Designing a nanobody against bacterial NusG

The surface that this nanobody covered in its models was built from strands, their adjoining loops and a short stretch of helix. It belonged to the bacterial transcription termination/antitermination protein NusG. Every structure and every effect on binding described here was computed rather than measured.

The target sequence was: MWYVIQVYTGKELEIAQQCRDRVADEGEDVFVPLAERWTKIRGERTLITSRLFPGYVFIETDKIEDFHKRLNRIYAMTKVLRTGDEMTPIQKEEEEYLRKLGGDEHVVRYSEGYIEGDKLVVTSGPLKDFEGNVKKVLRHKRLLVVEVPLLGRTVEVTVGMGVVERR

The starting nanobody was: QVQLVESGGGLVQAGGSLRLSCAASGFTSSIYAMNWFRRAPGKEREFVAAIELDDDDTFYTDSVQGRFTISRDHAKNTVSLQMNSLRPEDTAVYYCAADGFTGGRYHEYWGQGTRVTVSA

Structure prediction before any mutation:
Amino acid sequence: MWYVIQVYTGKELEIAQQCRDRVADEGEDVFVPLAERWTKIRGERTLITSRLFPGYVFIETDKIEDFHKRLNRIYAMTKVLRTGDEMTPIQKEEEEYLRKLGGDEHVVRYSEGYIEGDKLVVTSGPLKDFEGNVKKVLRHKRLLVVEVPLLGRTVEVTVGMGVVERR
Amino acid sequence: QVQLVESGGGLVQAGGSLRLSCAASGFTSSIYAMNWFRRAPGKEREFVAAIELDDDDTFYTDSVQGRFTISRDHAKNTVSLQMNSLRPEDTAVYYCAADGFTGGRYHEYWGQGTRVTVSA
Repeated sequence: MWYVIQVYTGKELEIAQQCRDRVADEGEDVFVPLAERWTKIRGERTLITSRLFPGYVFIETDKIEDFHKRLNRIYAMTKVLRTGDEMTPIQKEEEEYLRKLGGDEHVVRYSEGYIEGDKLVVTSGPLKDFEGNVKKVLRHKRLLVVEVPLLGRTVEVTVGMGVVERR
Repeated sequence: QVQLVESGGGLVQAGGSLRLSCAASGFTSSIYAMNWFRRAPGKEREFVAAIELDDDDTFYTDSVQGRFTISRDHAKNTVSLQMNSLRPEDTAVYYCAADGFTGGRYHEYWGQGTRVTVSA
């Protein structure tokens, strides 16, 4: 089961590492979903990774109550997300969607594609089967905005895309 | 139907400034970005600047970074390009463009262009 911890934006990787070091037991996993994207650093186009969901850390566990108690070992703000009074996992179809996008490493690699007529055609990468979820094509930033189901809602996330040319 | 009309082109000396304007009408909620492109004589059309309509985030091609500023007037649905420190190589026809995406389909809209000439 996957659960979500809310943390301060910018602390995701630090807190995930502290959880792996001081909180997680055998068979539990703590991760931060990432996406590859192109950016410019000092005028040079560079491939980097960024948080897919800023402010969120994911936990894979069968024992969320025990994990939650052990979170007292972390000195930073951590809040396991709830439905009402219950710490609830993300929905199974949400987990399956994210596994397809990020694979075993939980990194959404950038995709390649083009525009034919008025259709976005993804030729390679994790978005190949997800063109219907695309909301925006930011051609000049080499980014797509994609709708992703999470916690019973639709969340817009930004993922990397190669140069999108018309054919 | 979406219509884009550019204005503000003209002749200017190197080092001068010029402000282009793009009047937009017929926008739908599927339009998410406005752009400026240019075509210099004998060359292909190239990207100049873009602004995203939901958060006003901007992007510029390297050759105009720091000299050109794209902005918009939310009330009038106009997009402007303030061009400072102009150079002869900025001579081109400048086009306003809009990007839309709805129903899995990409839509691209273009104005007619406005000519900018930068004399040495």

Residues were numbered sequentially along each chain, not by an antibody scheme. Each candidate carried one substitution in the template, meaning the best design so far.

The predicted binding of E52M, in CDR2, underperformed that of the starting template. The substitution exchanged an acid for a flexible, nonpolar methionine. Neither design could be placed reliably on NusG, so no contact explained the loss.

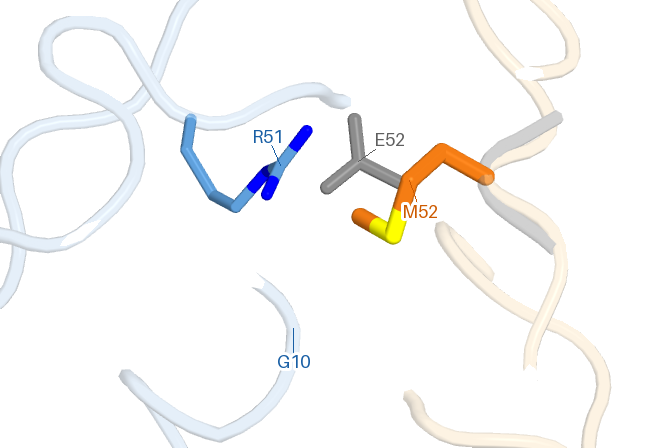
E52M is shown near target Gly10 and Arg51 (blue), with the old side chain gray, the new one orange and the old binder laid onto the new pose. Here and below, any dashes link polar atoms that lie close in one sampled model; the discussion ignores those that don't recur across predictions.

The E52W variant was predicted to bind less tightly than the template. A bulky indole replaced the same acid, and the binding mode remained uncertain. Glu52 was retained.

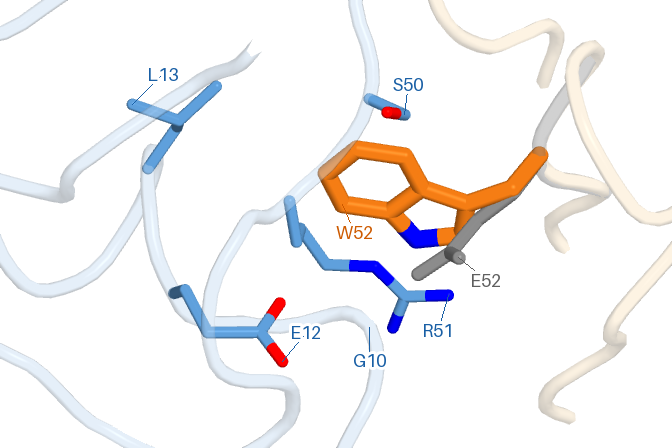
E52W is shown near target Glu12, Leu13 and Arg51, with the old binder laid onto the new pose.

With D57Y, also in CDR2, the modelled grip on the target loosened. An aromatic ring took the place of a negative charge, but there was no dependable structure from which to read the cause.

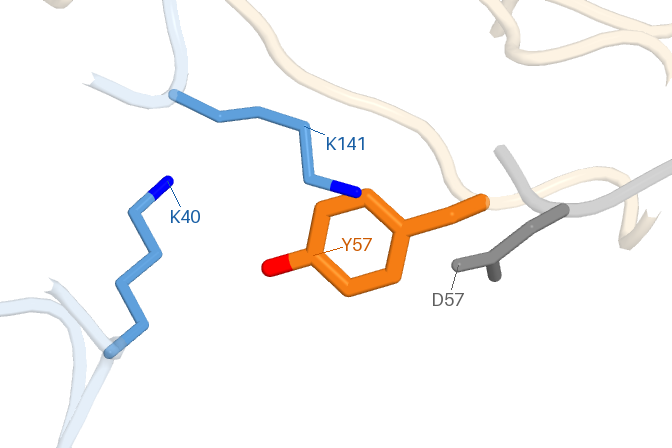
D57Y is shown beside target Lys40 and Lys141.

The F59R form was predicted to perform worse than the template. This CDR2 substitution traded a hydrophobic ring for a long, positively charged side chain. Its contacts, too, were unresolved.

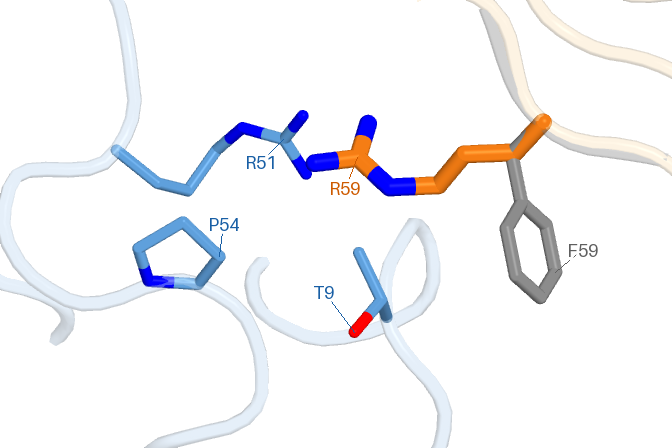
F59R is shown near target Thr9, Arg51 and Pro54, with the old binder laid onto the new pose.

In CDR3, R105F made the nanobody a poorer predicted binder. Swapping a positive charge for a ring left its position on NusG just as doubtful, and the starting sequence remained the template.

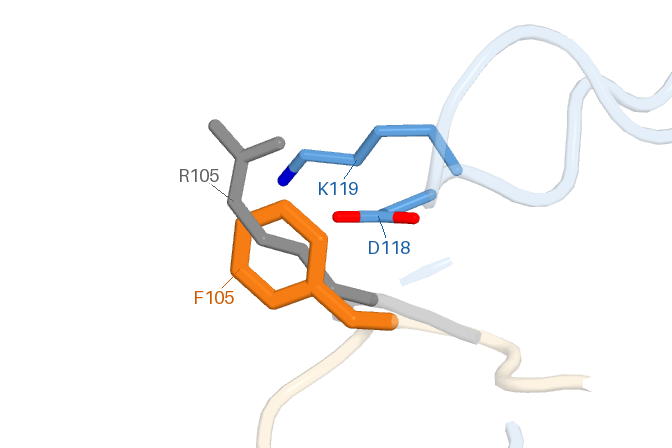
R105F is shown beside target Asp118 and Lys119.

The computed binding of E52D outperformed that of the template. The nanobody now took up a credible position, in which its Asp52 formed a salt bridge with Lys136 on a target strand. Aspartate kept the charge that methionine and tryptophan had removed, but held it one methylene closer to the backbone. Together, these candidates suggested that both charge and reach mattered here. E52D was carried forward.

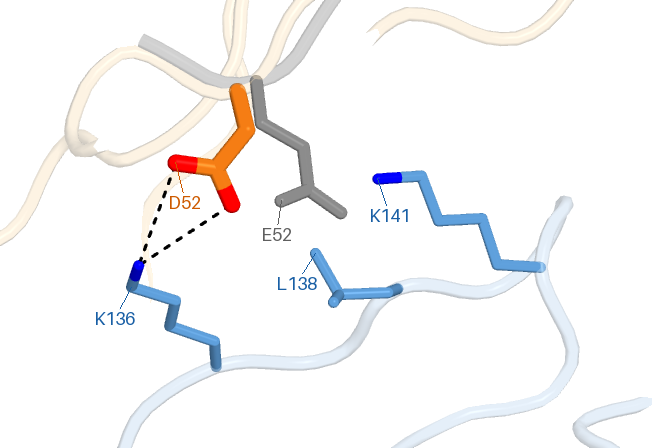
E52D is shown with target Lys136, Leu138 and Lys141.

The Y106R variant, altered in CDR3, was expected to bind far less tightly than the new template. Binder Tyr106 had rested against target Ile115 and Arg139, hydrogen-bonded to Arg139 and shared a backbone hydrogen bond with Asp118. With arginine, no reliable arrangement emerged. Losing the ring while bringing positive charge to an already basic surface was a plausible cause.

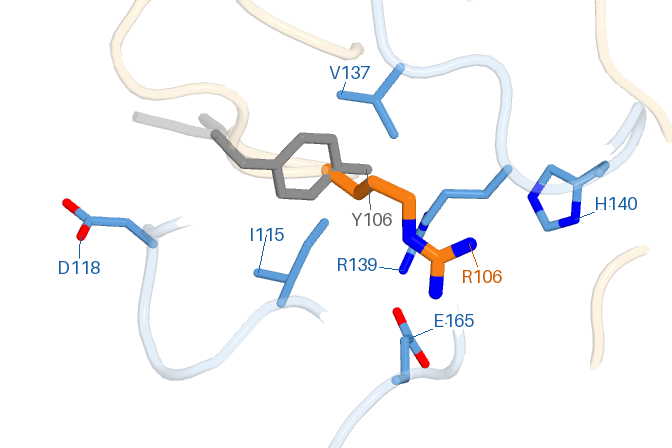
Y106R is laid onto the earlier pose, near target Ile115, Asp118 and Arg139.

The predicted grip of H107V, at the next CDR3 position, loosened. Neither histidine nor the branched, nonpolar valine touched the target consistently, so the contacts did not account for the result. His107 stayed.

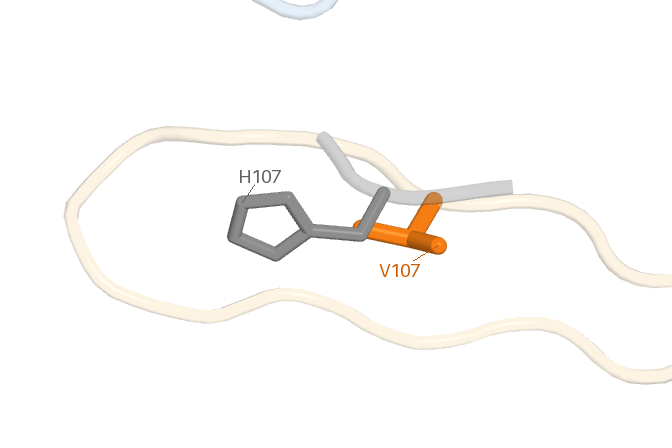
H107V is shown with no target residue close enough to be drawn.

The F101N form, also changed in CDR3, performed better than the template in the predictions. Binder Phe101 had lain against target Leu120, Val134, Lys135 and Val137, whereas the smaller Asn101 hydrogen-bonded to the backbone of Lys135. An amide is well suited to pairing with exposed strand backbone, which may have helped.

Other contacts shifted as well. Binder Tyr106 left target Ile115 and settled against Asp118, binder Phe59 met target Arg45, and binder Asp54 came near the like charge of target Glu156. The gain may therefore have reflected a wider resettling of the interface. F101N joined E52D in the template.

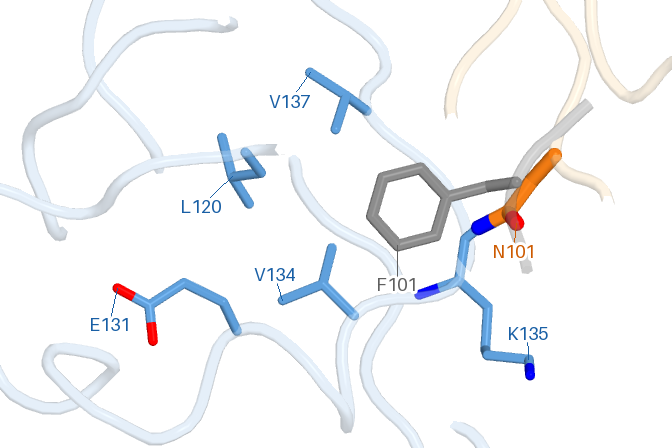
F101N is shown with target Leu120, Val134, Lys135 and Val137.

Relative to that template, D57Q made the nanobody a far poorer predicted binder. Asp57 in CDR2 had formed a salt bridge with Lys141 in the target's helical stretch, and with neutral glutamine the complex lost its defined geometry. Since tyrosine had also fared worse here, the negative charge seemed to be what counted.

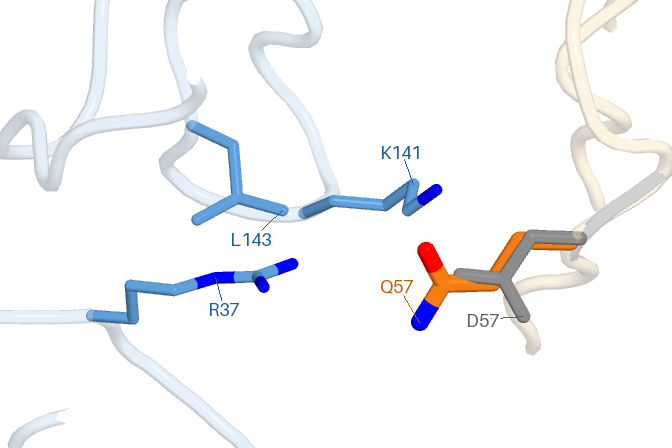
D57Q is laid onto the earlier pose, near target Arg37, Lys141 and Leu143.

Y106R was tried again, now alongside Asn101, and its predicted binding fell far short of the template's. In this setting, Tyr106 had contacted target Asp118, Lys136 and Val137, kept its backbone bond with Asp118 and hydrogen-bonded to the backbone of Val134. Arginine again left the nanobody without a trustworthy placement, consistent with a need for an uncharged ring.

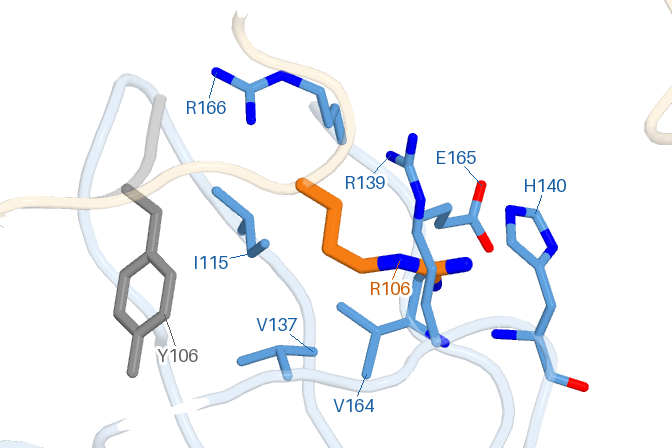
Y106R is laid onto the earlier pose, near target Val137, Arg139 and Arg166.

The Y106F variant was predicted to bind more tightly than the template. Removing the hydroxyl cost the hydrogen bond to target Val134, but the ring now nestled against Leu120, Val134, Lys135, Lys136 and Val137. The backbone of Phe106 kept its bond with target Asp118 and gained one to Arg166, while binder Asp54 no longer sat close to target Glu156.

Phenylalanine probably suited this patch of aliphatic side chains and lysine stems better than the more polar tyrosine. It was largely the patch that binder Phe101 had once covered, so the benefit may have depended on F101N, although that was not tested. Y106F was carried forward.

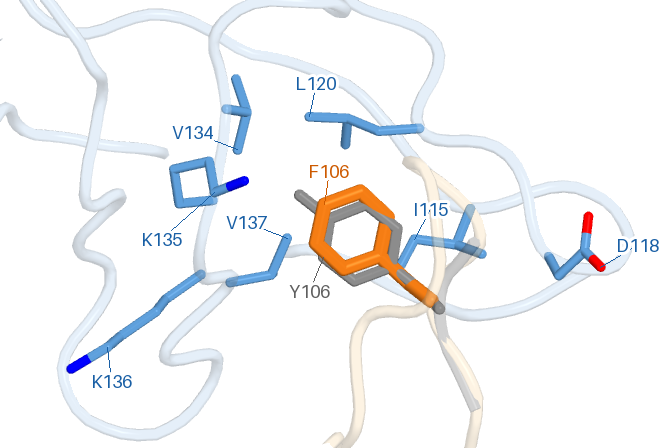
Y106F is shown with target Asp118, Leu120, Val134, Lys135, Lys136 and Val137.

With Y32F, in CDR1, the modelled grip loosened greatly. Binder Tyr32 had lain along target Lys136, Val137 and Leu138 and hydrogen-bonded to the backbone of Val137. The phenylalanine variant found no convincing seat on the target. The hydroxyl that had been dispensable at position 106 thus appeared to be an anchor here, and Tyr32 was kept.

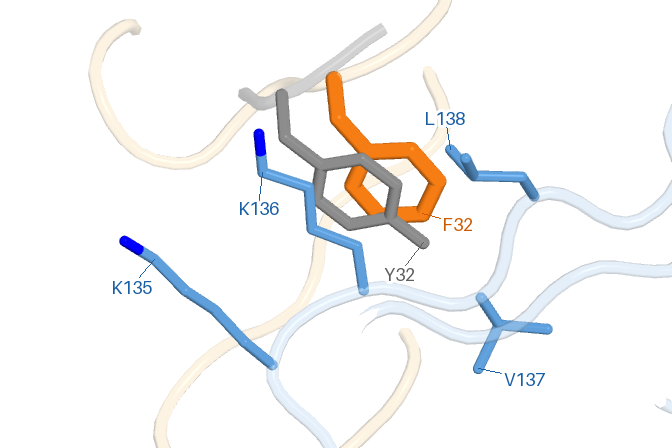
Y32F is shown with target Lys135, Lys136, Val137 and Leu138.

The Y32W form was computed to perform worse than the template. Tryptophan preserved the same packing partners and the bond to the backbone of target Val137. Its ability to donate a hydrogen bond may explain why it cost less than phenylalanine.

The larger ring seemed, however, to disturb the rest of the interface. Binder Asp52 switched its salt bridge from target Lys136 to Lys141, binder Asp55 also paired with Lys141, and binder Asp57 went from a salt bridge with that lysine to simple packing. Framework Phe37 lost contact with target His140. The template was unchanged.

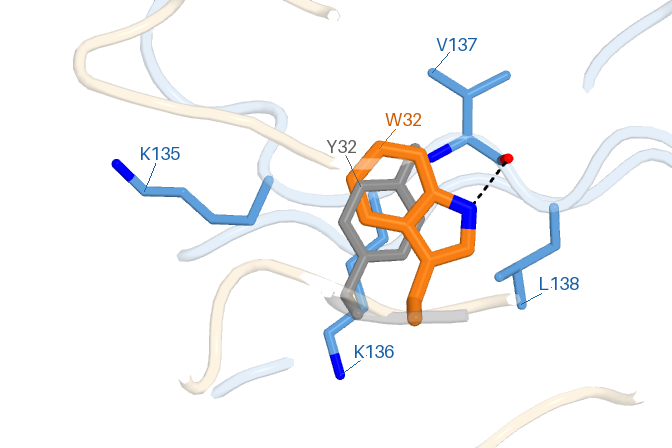
Y32W is shown with target Lys135, Lys136, Val137 and Leu138.

Repeated with Phe106 in place, D57Q again made the nanobody a far poorer predicted binder. The template's salt bridge from Asp57 to target Lys141 gave way to an uncertain binding mode. The revised CDR3 apparently could not make up for the missing charge.

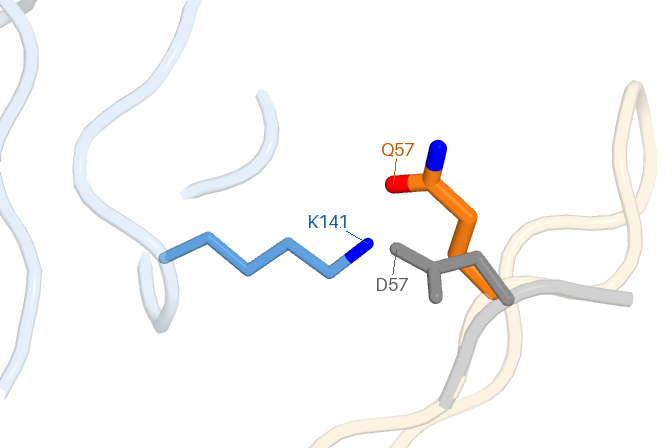
D57Q is laid onto the earlier pose, beside target Lys141.

The best design overall was E52D/F101N/Y106F. It was predicted to bind far better than the starting nanobody, though its modelled interface was only moderately certain.

Its sequence was: QVQLVESGGGLVQAGGSLRLSCAASGFTSSIYAMNWFRRAPGKEREFVAAIDLDDDDTFYTDSVQGRFTISRDHAKNTVSLQMNSLRPEDTAVYYCAADGNTGGRFHEYWGQGTRVTVSA

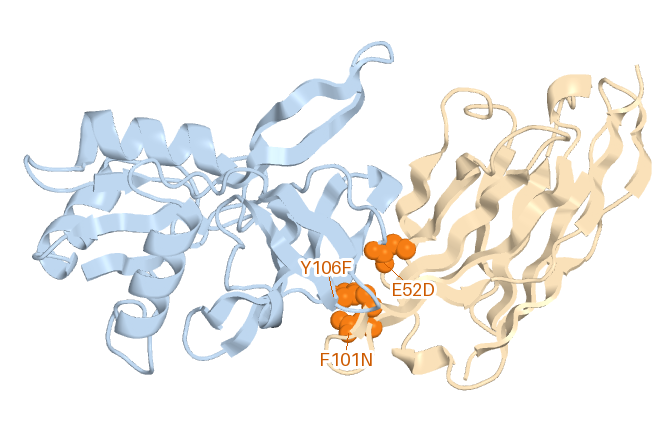
The whole E52D/F101N/Y106F complex is shown with NusG pale blue, the nanobody pale orange and the substituted side chains as orange spheres.

Overall, the predictions favored a binder that met this target's lysines with short acids, notably Asp52 at target Lys136 and Asp57 at target Lys141. They also favored side chains able to hydrogen-bond to strand backbone, with Tyr32 reaching target Val137 and Asn101 reaching Lys135. At position 106 they preferred a nonpolar ring against target Leu120, Val134 and Val137, with its backbone paired to Asp118.

Further contacts supported the final model but were not tested in that setting. Binder Phe37, Phe47 and Phe59 gathered around target His140, while binder Asp54, Asp62 and Arg105 formed salt bridges with target Lys136, Lys40 and Asp118, respectively. Binder Glu108 paired with target Arg139 and Arg166.

The predictions argued against removing the charge at binder position 52 or 57, placing arginine at 106 or valine at 107, and either stripping the hydroxyl from Tyr32 or enlarging its ring.